# Swapping side chains on a minibinder for ribosomal protein L7ae

A phenylalanine projects from a helix near the N-terminus of the target, the 50S ribosomal protein L7ae from Acidaminobacter. Its ring is the centrepiece of the site addressed here by a helical minibinder of 68 residues. Every structure and binding effect described below is predicted by computation, and none is measured.

Target sequence: MNNAFLTLLGFAQKAGKLVAGEDTVHIALKKRKVKLLIVAGDASDNTKDRANQWKASFNVELLDVLDKDTLSQAIGKSNRALIGVVDQGFATQMLKLNRAPETSESEDALVSESPLDADSMEKTGE

Starting binder: DNEEFEKLSKREQVAEFISFLIMYGEDIKSNLKNNPEVSLDEIIEDLEGFKLMVEFVKKQVEEIKAEQ

Computed backbone of the complex, before any changes:
């Protein structure tokens, strides 16, 4: 999971589909080029606050993942806490690779698992 | 390294992109073999990412061909 994401990040950077650094990302946001924001999990509070403000004001998705060193290394840079993905295909795939761990089934499906409700089964007089 | 990558010829850059495809495919294979909790829907999504990368690399090769 994380290896695939980091590989895709490195690929996207070399493909010219990422912008990195706060000023560069802000410029790309103003041009409506950014389809996904990525902020390092260990970024400063100021950086995280700004990423969340930009998520709201530019209506873009935000991933708060990993750490600055890991993200920077994957894209061949140093000291980068904020990355903008400027391609919808890459953005969509990165979101899929980083969604919260999912059960193989929805929680509703597991809870209401049988074709009959649990109450109905109890009423049938086990 | 971005600076070293940019100094490569376009053919060499394609070879580097192929290396990323290999790494990405190894991650999919390892997930299938070693992670019993991975769903097949997740694998299908990973393959869509692989397809995205392959289409980009194919386009790069087509651009090299067009410049010759």
């Amino acid at each position: 999971m994380n290896n695939a994401f980091l590989t895709l990040l490195g690929f996207a950077q070399k493909a010219g589909k990422l912008v990195a650094g706060e000023d560069t990302v802000h410029i790309a946001l103003k041009k409506r080029k950014v389809k996904l924001l990525i902020v390092a999990g260990d970024a400063s509070d100021n950086t995280k606050d700004r990423a969340n403000q930009w998520k709201a004001s530019f209506n873009v998705e935000l991933l708060d993942v990993l750490d600055k060193d890991t993200l920077s290394q994957a894209i061949g840079k140093s000291n980068r806490a904020l990355i903008g993905v400027v391609d919808q295909g890459f953005a969509t795939q990165m979101l899929k690779l980083n969604r919260a761990p999912e059960t193989s089934e929805s929680e509703d499906a597991l809870v209401s698992e049988s074709p009959l409700d649990a109450d109905s089964m109890e009423k049938t007089g086990e | 390294d971005n600076e070293e990558f940019e100094k490569l010829s376009k053919r060499e850059q394609v070879a580097e992109f192929i290396s990323f495809l290999i790494m990405y495919g190894e991650d999919i294979k390892s997930n299938l073999k070693n992670n019993p909790e991975v769903s097949l829907d997740e694998i299908i999504e990973d393959l869509e990412g692989f397809k995205l990368m392959v289409e980009f690399v194919k386009k790069q090769v087509e651009e090299i061909k067009a410049e010759q």

That ring is the target's Phe11. At the start, it is surrounded by Phe17 and Phe20 from binder helix 2 and by Met53, Phe56 and Val57 from helix 3. Helix 3 also reaches a second target helix, which carries Gly89, Phe90 and Gln93.

Each design swaps binder residues in the parent, meaning the best design so far, and is compared with it. Swaps carry forward only when a design beats its parent.

## 1. L52F

L52F is predicted to be helpful. Leu52, on binder helix 3, lies against the target's Gly89 and Phe90, and phenylalanine keeps those contacts while extending to Gln93. Glycine leaves the surface of a helix open, so a broad, flat ring plausibly covers this spot better than leucine does.

Elsewhere, a backbone hydrogen bond with target Gln93 passes from binder Glu45 to Gly49, and binder Met23 and Asp27 pick up target Thr7. This design becomes the parent.

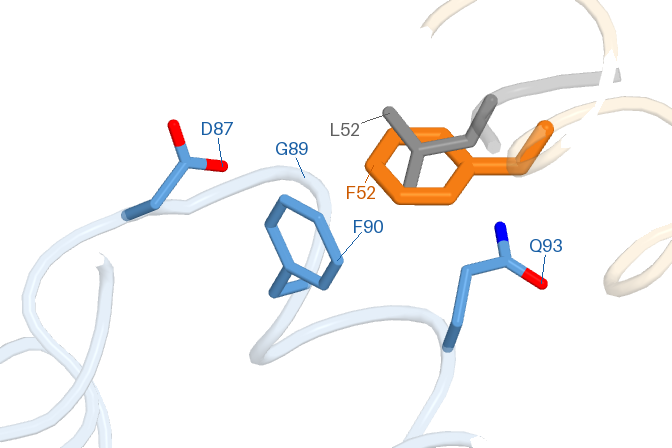
L52F near Gly89, Phe90 and Gln93, with the old side chain in gray, the new one in orange and target residues in blue. Only one of the repeated predictions is pictured each time, with dashes for its possible hydrogen bonds; some don't hold up in repeat predictions, and the text doesn't count them.

## 2. F56H

F56H gives a poorer predicted binder. Phe56, also on helix 3, nestles among the target's Phe11, Ala15 and Phe90, and histidine touches the same residues. The difference probably lies in chemistry: the smaller, polar ring gives up water to enter a hydrophobic patch with no evident hydrogen bond partner. Phe56 stays.

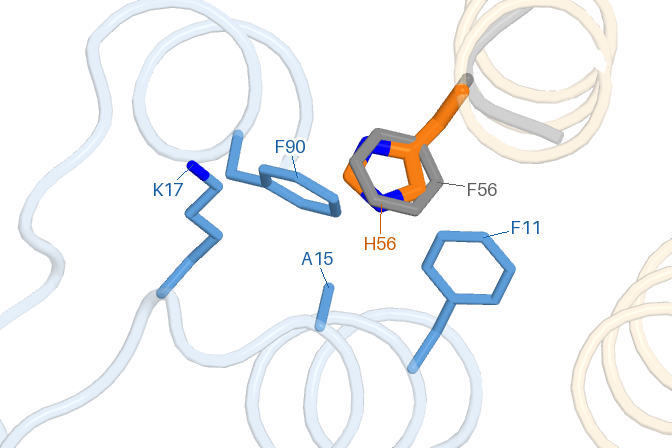
F56H beside target Phe11, Ala15 and Phe90.

## 3. Y24R

The Y24R swap is predicted to be harmful. From helix 2, Tyr24 spans the target's Ala4, Thr7 and Leu97, whereas arginine holds on to Thr7 alone. The binder also settles differently. Its Phe52 gains target Leu8 and its Met53 gains Thr7, but Phe20 leaves Gly10 and Lys14, and Met23 leaves Thr7. The cost may come from this rearrangement as much as from the swap's own contacts.

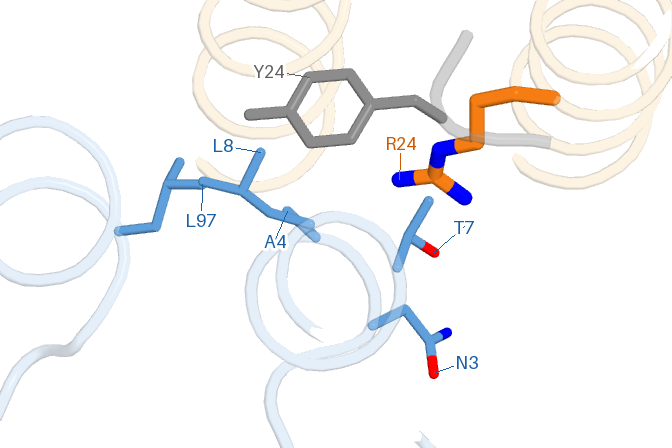
Y24R with target Ala4, Thr7 and Leu97.

## 4. N2V + F52A

With N2V + F52A, the design is a far poorer predicted binder. It cannot be placed reliably on the target, so its new contacts are unknown. In the parent, Asn2 on helix 1 only grazes target Lys14, while Phe52 covers Gly89, Phe90 and Gln93. Shrinking that ring to a methyl group is the likelier cause, though neither swap is tested alone.

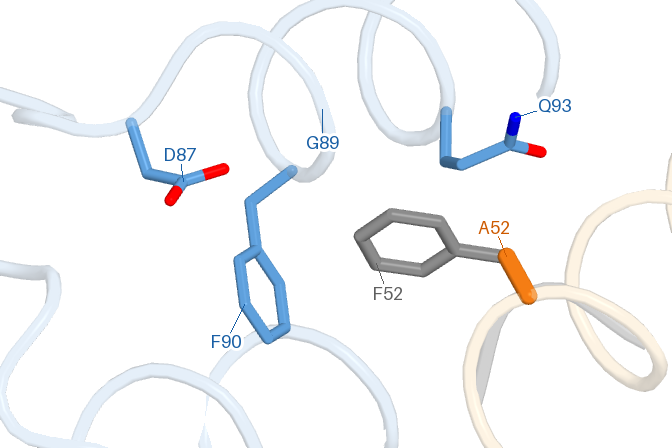
F52A overlaid on the parent's pose, near target Gly89, Phe90 and Gln93.

## 5. M23K + E45D

Together, M23K + E45D make a better predicted binder. Met23 on helix 2 rests against target Thr7, and the lysine replacing it finds no lasting partner. On helix 3, Glu45 forms a salt bridge with target Arg99, while the shorter aspartate lies against Leu97 instead. Binder Glu48 gains a salt bridge with target Lys96.

Acidic side chains may sit more comfortably along this basic stretch of the target in the new arrangement, but the gain cannot be assigned to either swap. Both join Phe52 in the new parent.

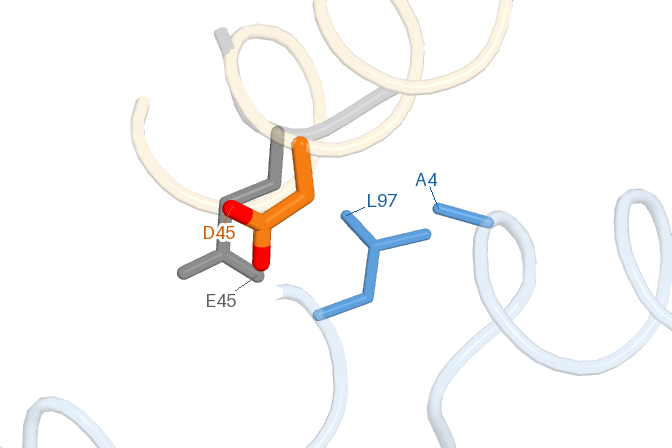
E45D near target Ala4 and Leu97, with the old binder overlaid on the new pose.

## 6. Y24E

Y24E is predicted to be harmless, with no clear gain. In the current parent, Tyr24 leans on target Thr7, and glutamate touches Ala4 instead. An aromatic ring is evidently not essential at this edge of the site. The parent keeps its tyrosine.

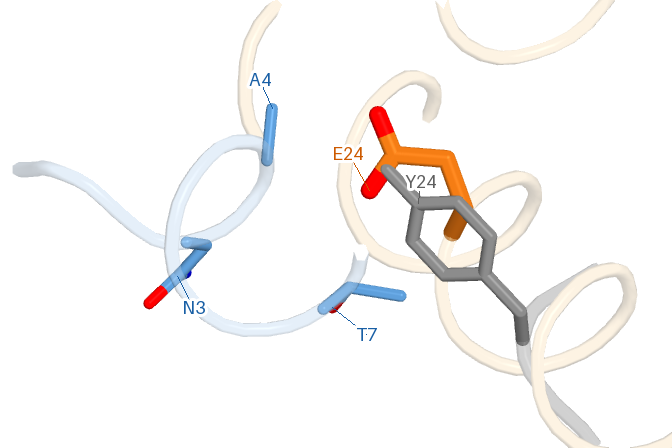
Y24E beside target Asn3, Ala4 and Thr7.

## 7. Y24Q

Y24Q, in the same parent, is predicted to be very harmful. Glutamine retains tyrosine's contact with target Thr7 and even adds a hydrogen bond to it. These contacts do not explain the drop, especially since the similarly shaped glutamate is tolerated. An extra hydrogen bond in a model is no guarantee of a better design.

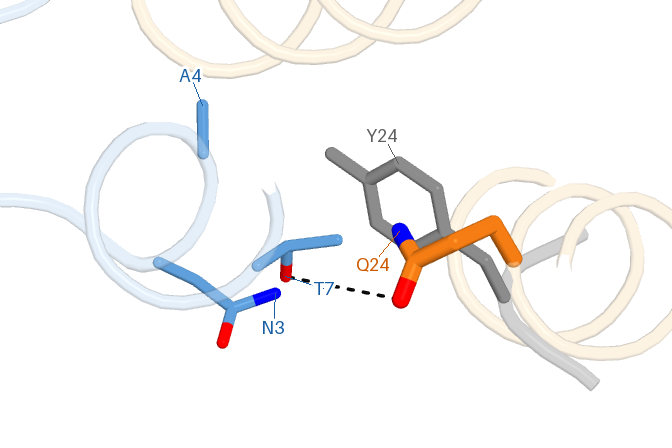
Y24Q next to target Asn3, Ala4 and Thr7.

## 8. F20D

A much poorer predicted binder results from F20D. Phe20, on helix 2, lies along the target's N-terminal helix across Thr7, Gly10, Phe11 and Lys14. Aspartate still touches Phe11 and forms a salt bridge with Lys14, but it uncovers Thr7 and Gly10. The charge pair apparently cannot replace a ring that fills the hollow above a glycine.

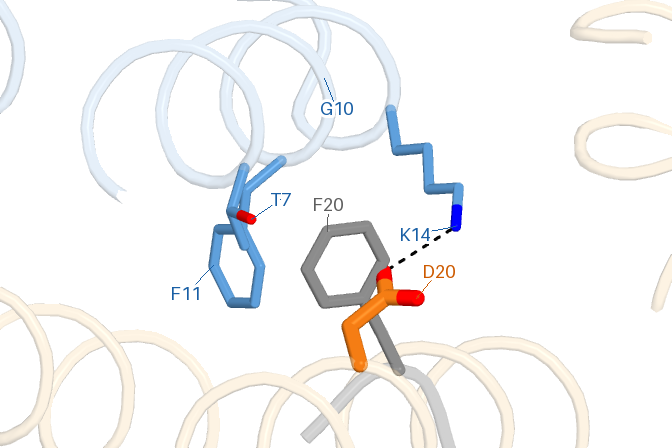
F20D facing target Thr7, Gly10, Phe11 and Lys14.

## 9. F17M

F17M is predicted to be harmful. Phe17, about a turn earlier on helix 2, contacts the target's Phe11, Lys14 and Ala15. Methionine reaches only Phe11, and a new contact between binder Phe56 and target Lys17 does not make up the difference. Hydrophobicity alone seems insufficient here, and the width of the ring probably matters too.

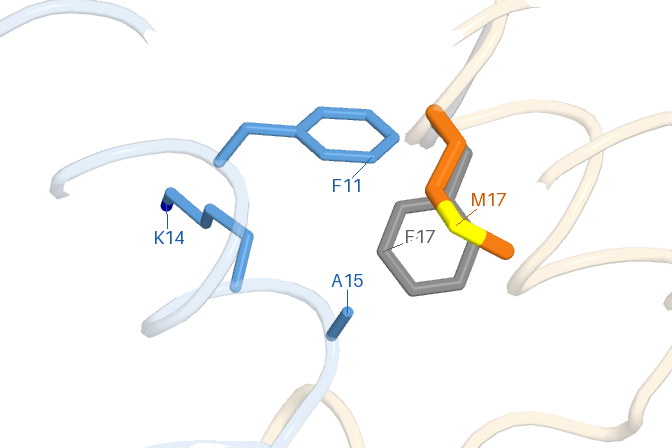
F17M with target Phe11, Lys14 and Ala15.

## 10. F20D + D27Q

The pair F20D + D27Q yields a poorer predicted binder. Asp20 again makes a salt bridge with target Lys14, this time losing the ring's contact with Phe11 as well as those with Thr7 and Gly10. Further along helix 2, Asp27 has no persistent partner in the parent, and glutamine just brushes target Asn3 and Thr7.

The decline is milder than with F20D alone, though such faint contacts hardly explain why. The missing ring remains the probable liability.

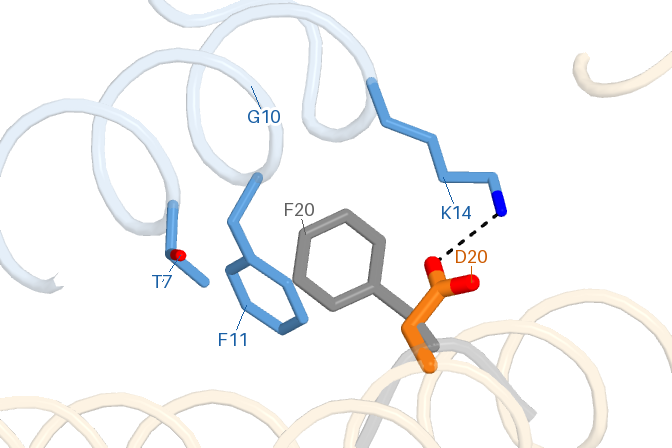
F20D in the paired design, beside target Thr7, Gly10, Phe11 and Lys14.

## 11. E3K + F17M

E3K + F17M is also predicted to be harmful. Position 3 on helix 1 does not engage the target as either glutamate or lysine. Met17 again keeps target Phe11 while losing Lys14 and Ala15, and binder Phe56 again gains Lys17. Both outcome and contacts resemble F17M alone, suggesting that the charge reversal adds little.

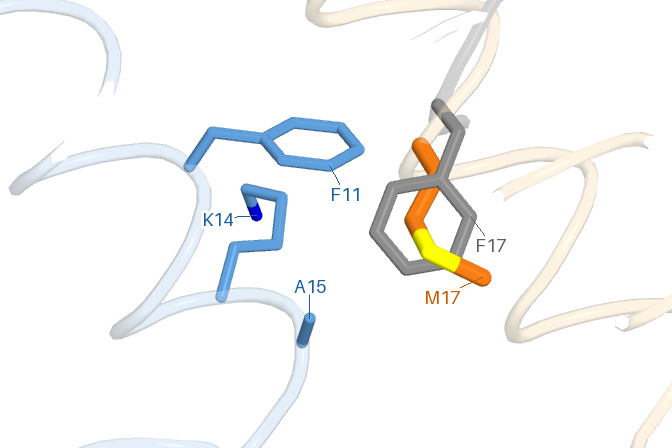
F17M in the paired design, near target Phe11, Lys14 and Ala15.

## 12. D1W + F17D

For D1W + F17D, the prediction is a far poorer binder. At the binder's N-terminus, Asp1 skims target Lys77, and tryptophan merely skims Gly76. Asp17 retains only Phe11 of the ring's partners, releasing Lys14 and Ala15.

Met17 loses the same contacts at a smaller cost, so a charge pressed against the target's phenylalanine may account for the extra damage. A contribution from Trp1 cannot be excluded.

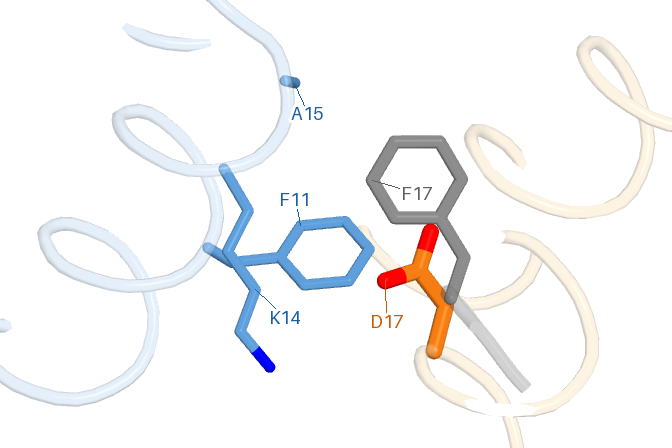
F17D against target Phe11, Lys14 and Ala15.

## 13. D27Q

On its own, D27Q is predicted to be harmless. Neither aspartate nor glutamine holds a target contact here. The salt bridge between binder Glu48 and target Lys96 disappears without a clear penalty, which suggests that it is dispensable. With no advantage, the swap is not carried forward.

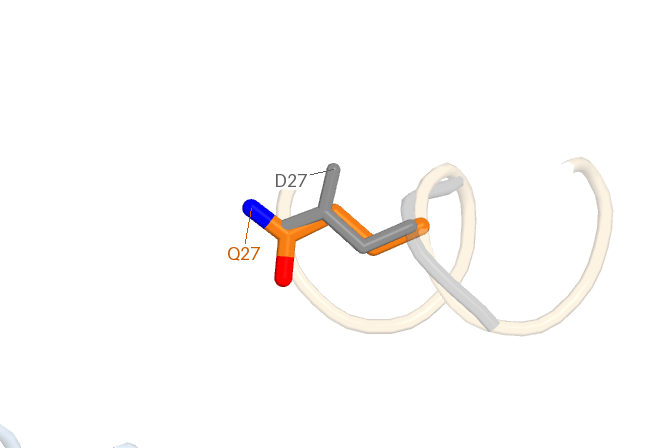
D27Q, with no target residue close enough to be drawn.

## 14. F52M + F56L

F52M + F56L is predicted to be severely harmful. No dependable arrangement of the complex emerges, so there are no new contacts to read. In the parent, Phe52 covers the target's Leu8, Gly89, Phe90 and Gln93, and Phe56 covers Phe11, Ala15 and Phe90.

Both replacements are hydrophobic, which suggests that helix 3 relies on aromatic size and shape in at least one of these positions. Their separate effects are unknown.

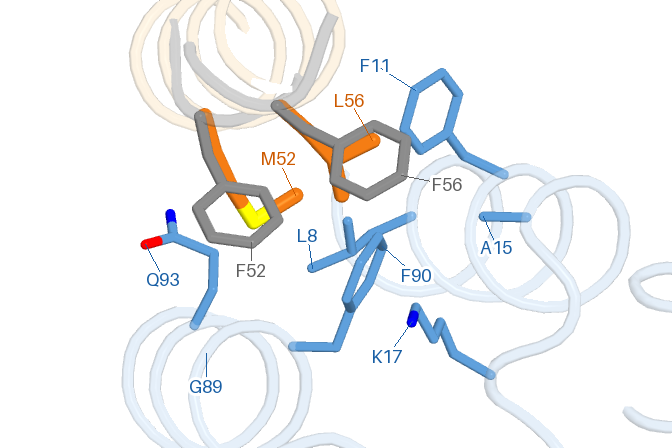
F52M + F56L overlaid on the parent's pose, among target Leu8, Phe11, Ala15, Gly89, Phe90 and Gln93.

## 15. D45A

D45A leaves a poorer predicted binder. Asp45 sits against target Leu97, while alanine makes only glancing contact with Lys96 and Leu97. Binder Asp1 gains a backbone hydrogen bond with target Lys14, which does not compensate. Alanine may be too small to fill this spot, and it also removes a negative charge near the target's Lys96.

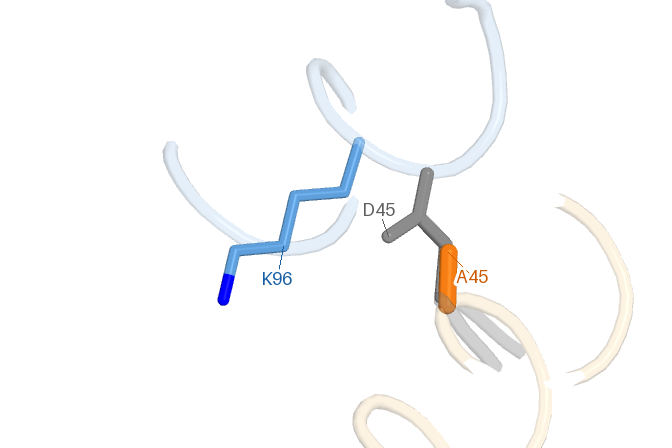
D45A near target Lys96, with the old binder overlaid on the new pose.

## 16. D27Q + E63K

The combination D27Q + E63K is predicted to be harmless, but no better than the parent. Unlike the aspartate it replaces, Gln27 now touches target Asn3 and forms hydrogen bonds to its backbone and to Thr7. Position 63, late in helix 3, stays clear of the target with either charge. The new bonds bring no evident benefit, perhaps because water serves these exposed groups equally well.

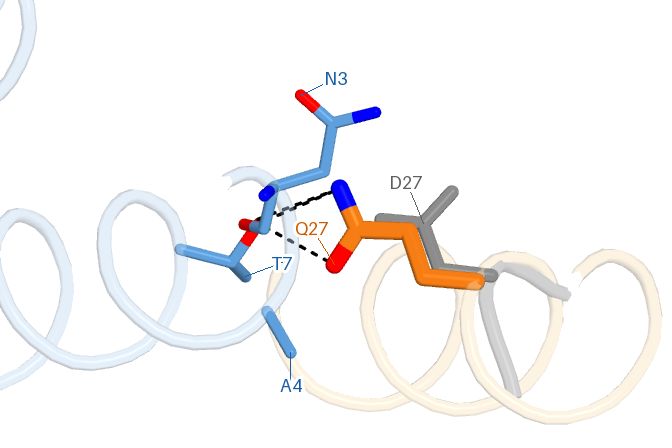
D27Q beside target Asn3, Ala4 and Thr7, with the old binder overlaid on the new pose.

## 17. E63K

E63K alone is likewise predicted to be harmless. Neither glutamate nor lysine has a regular partner on the target, consistent with a position outside the interface. The parent retains Glu63.

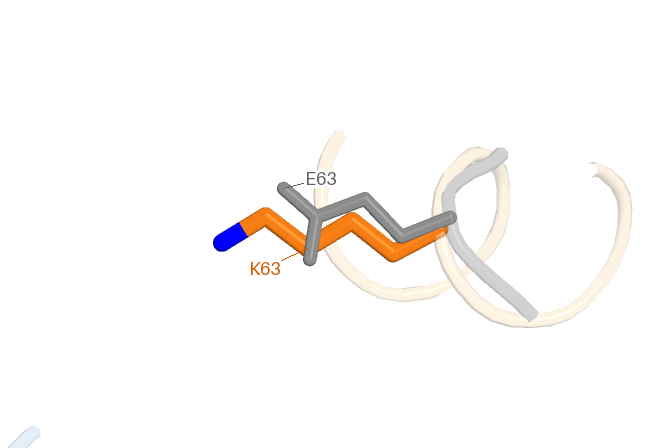
E63K, with the old binder overlaid on the new pose and no target residue near enough to show.

## 18. F20Y + F52K

Combining F20Y + F52K produces a much poorer predicted binder. Its position on the target is too uncertain to assign contacts. In the parent, Phe20 covers target Thr7, Gly10, Phe11 and Lys14, and Phe52 covers Leu8, Gly89, Phe90 and Gln93.

Lysine would bring a charge into the largely hydrophobic patch around Phe90, making it the stronger suspect. Tyrosine's added hydroxyl could also crowd the target helix, and this design cannot separate the two.

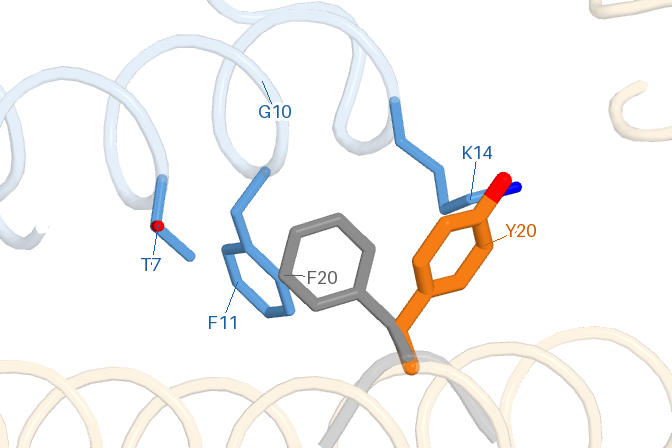
F20Y overlaid on the parent's pose, beside target Thr7, Gly10, Phe11 and Lys14.

## What this target wants

The best design overall is design 5, which carries M23K + E45D + L52F. It is a far better predicted binder than the starting sequence, and its interface is modelled with confidence.

Final binder: DNEEFEKLSKREQVAEFISFLIKYGEDIKSNLKNNPEVSLDEIIDDLEGFKFMVEFVKKQVEEIKAEQ

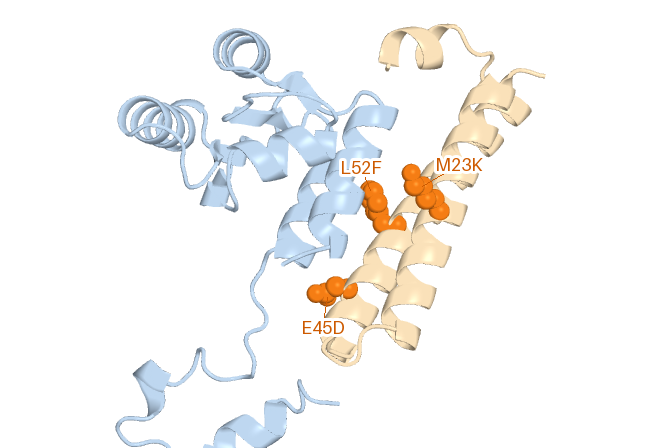
The final complex, with the target in pale blue, the binder in pale orange and the side chains that differ from the start as orange spheres.

The predictions favor an aromatic core around the target's Phe11 and Phe90. On binder helix 2, Phe17 covers Phe11, Lys14 and Ala15, while Phe20 lies over Gly10 and its neighbours. On helix 3, Phe52 covers Gly89 and Phe90, and Phe56 bridges the two target rings. Binder Met53, which is never swapped, adds hydrophobic contact with target Thr7, Leu8 and Phe11.

At the rim, the predictions favor aspartate over alanine at binder position 45, beside target Leu97. Lys23 arrives together with Asp45, so its own value is unknown. Binder Asp46 forms hydrogen bonds with target Asn3 and Ala4, and Glu48 pairs with Lys96, though that salt bridge appears optional. Position 24 accepts tyrosine or glutamate, but fares poorly with arginine and especially glutamine. Positions 27 and 63 tolerate the polar swaps tried.

The main thing to avoid, according to these predictions, is replacing a core phenylalanine with a smaller, more flexible or charged side chain, even when the replacement offers a salt bridge.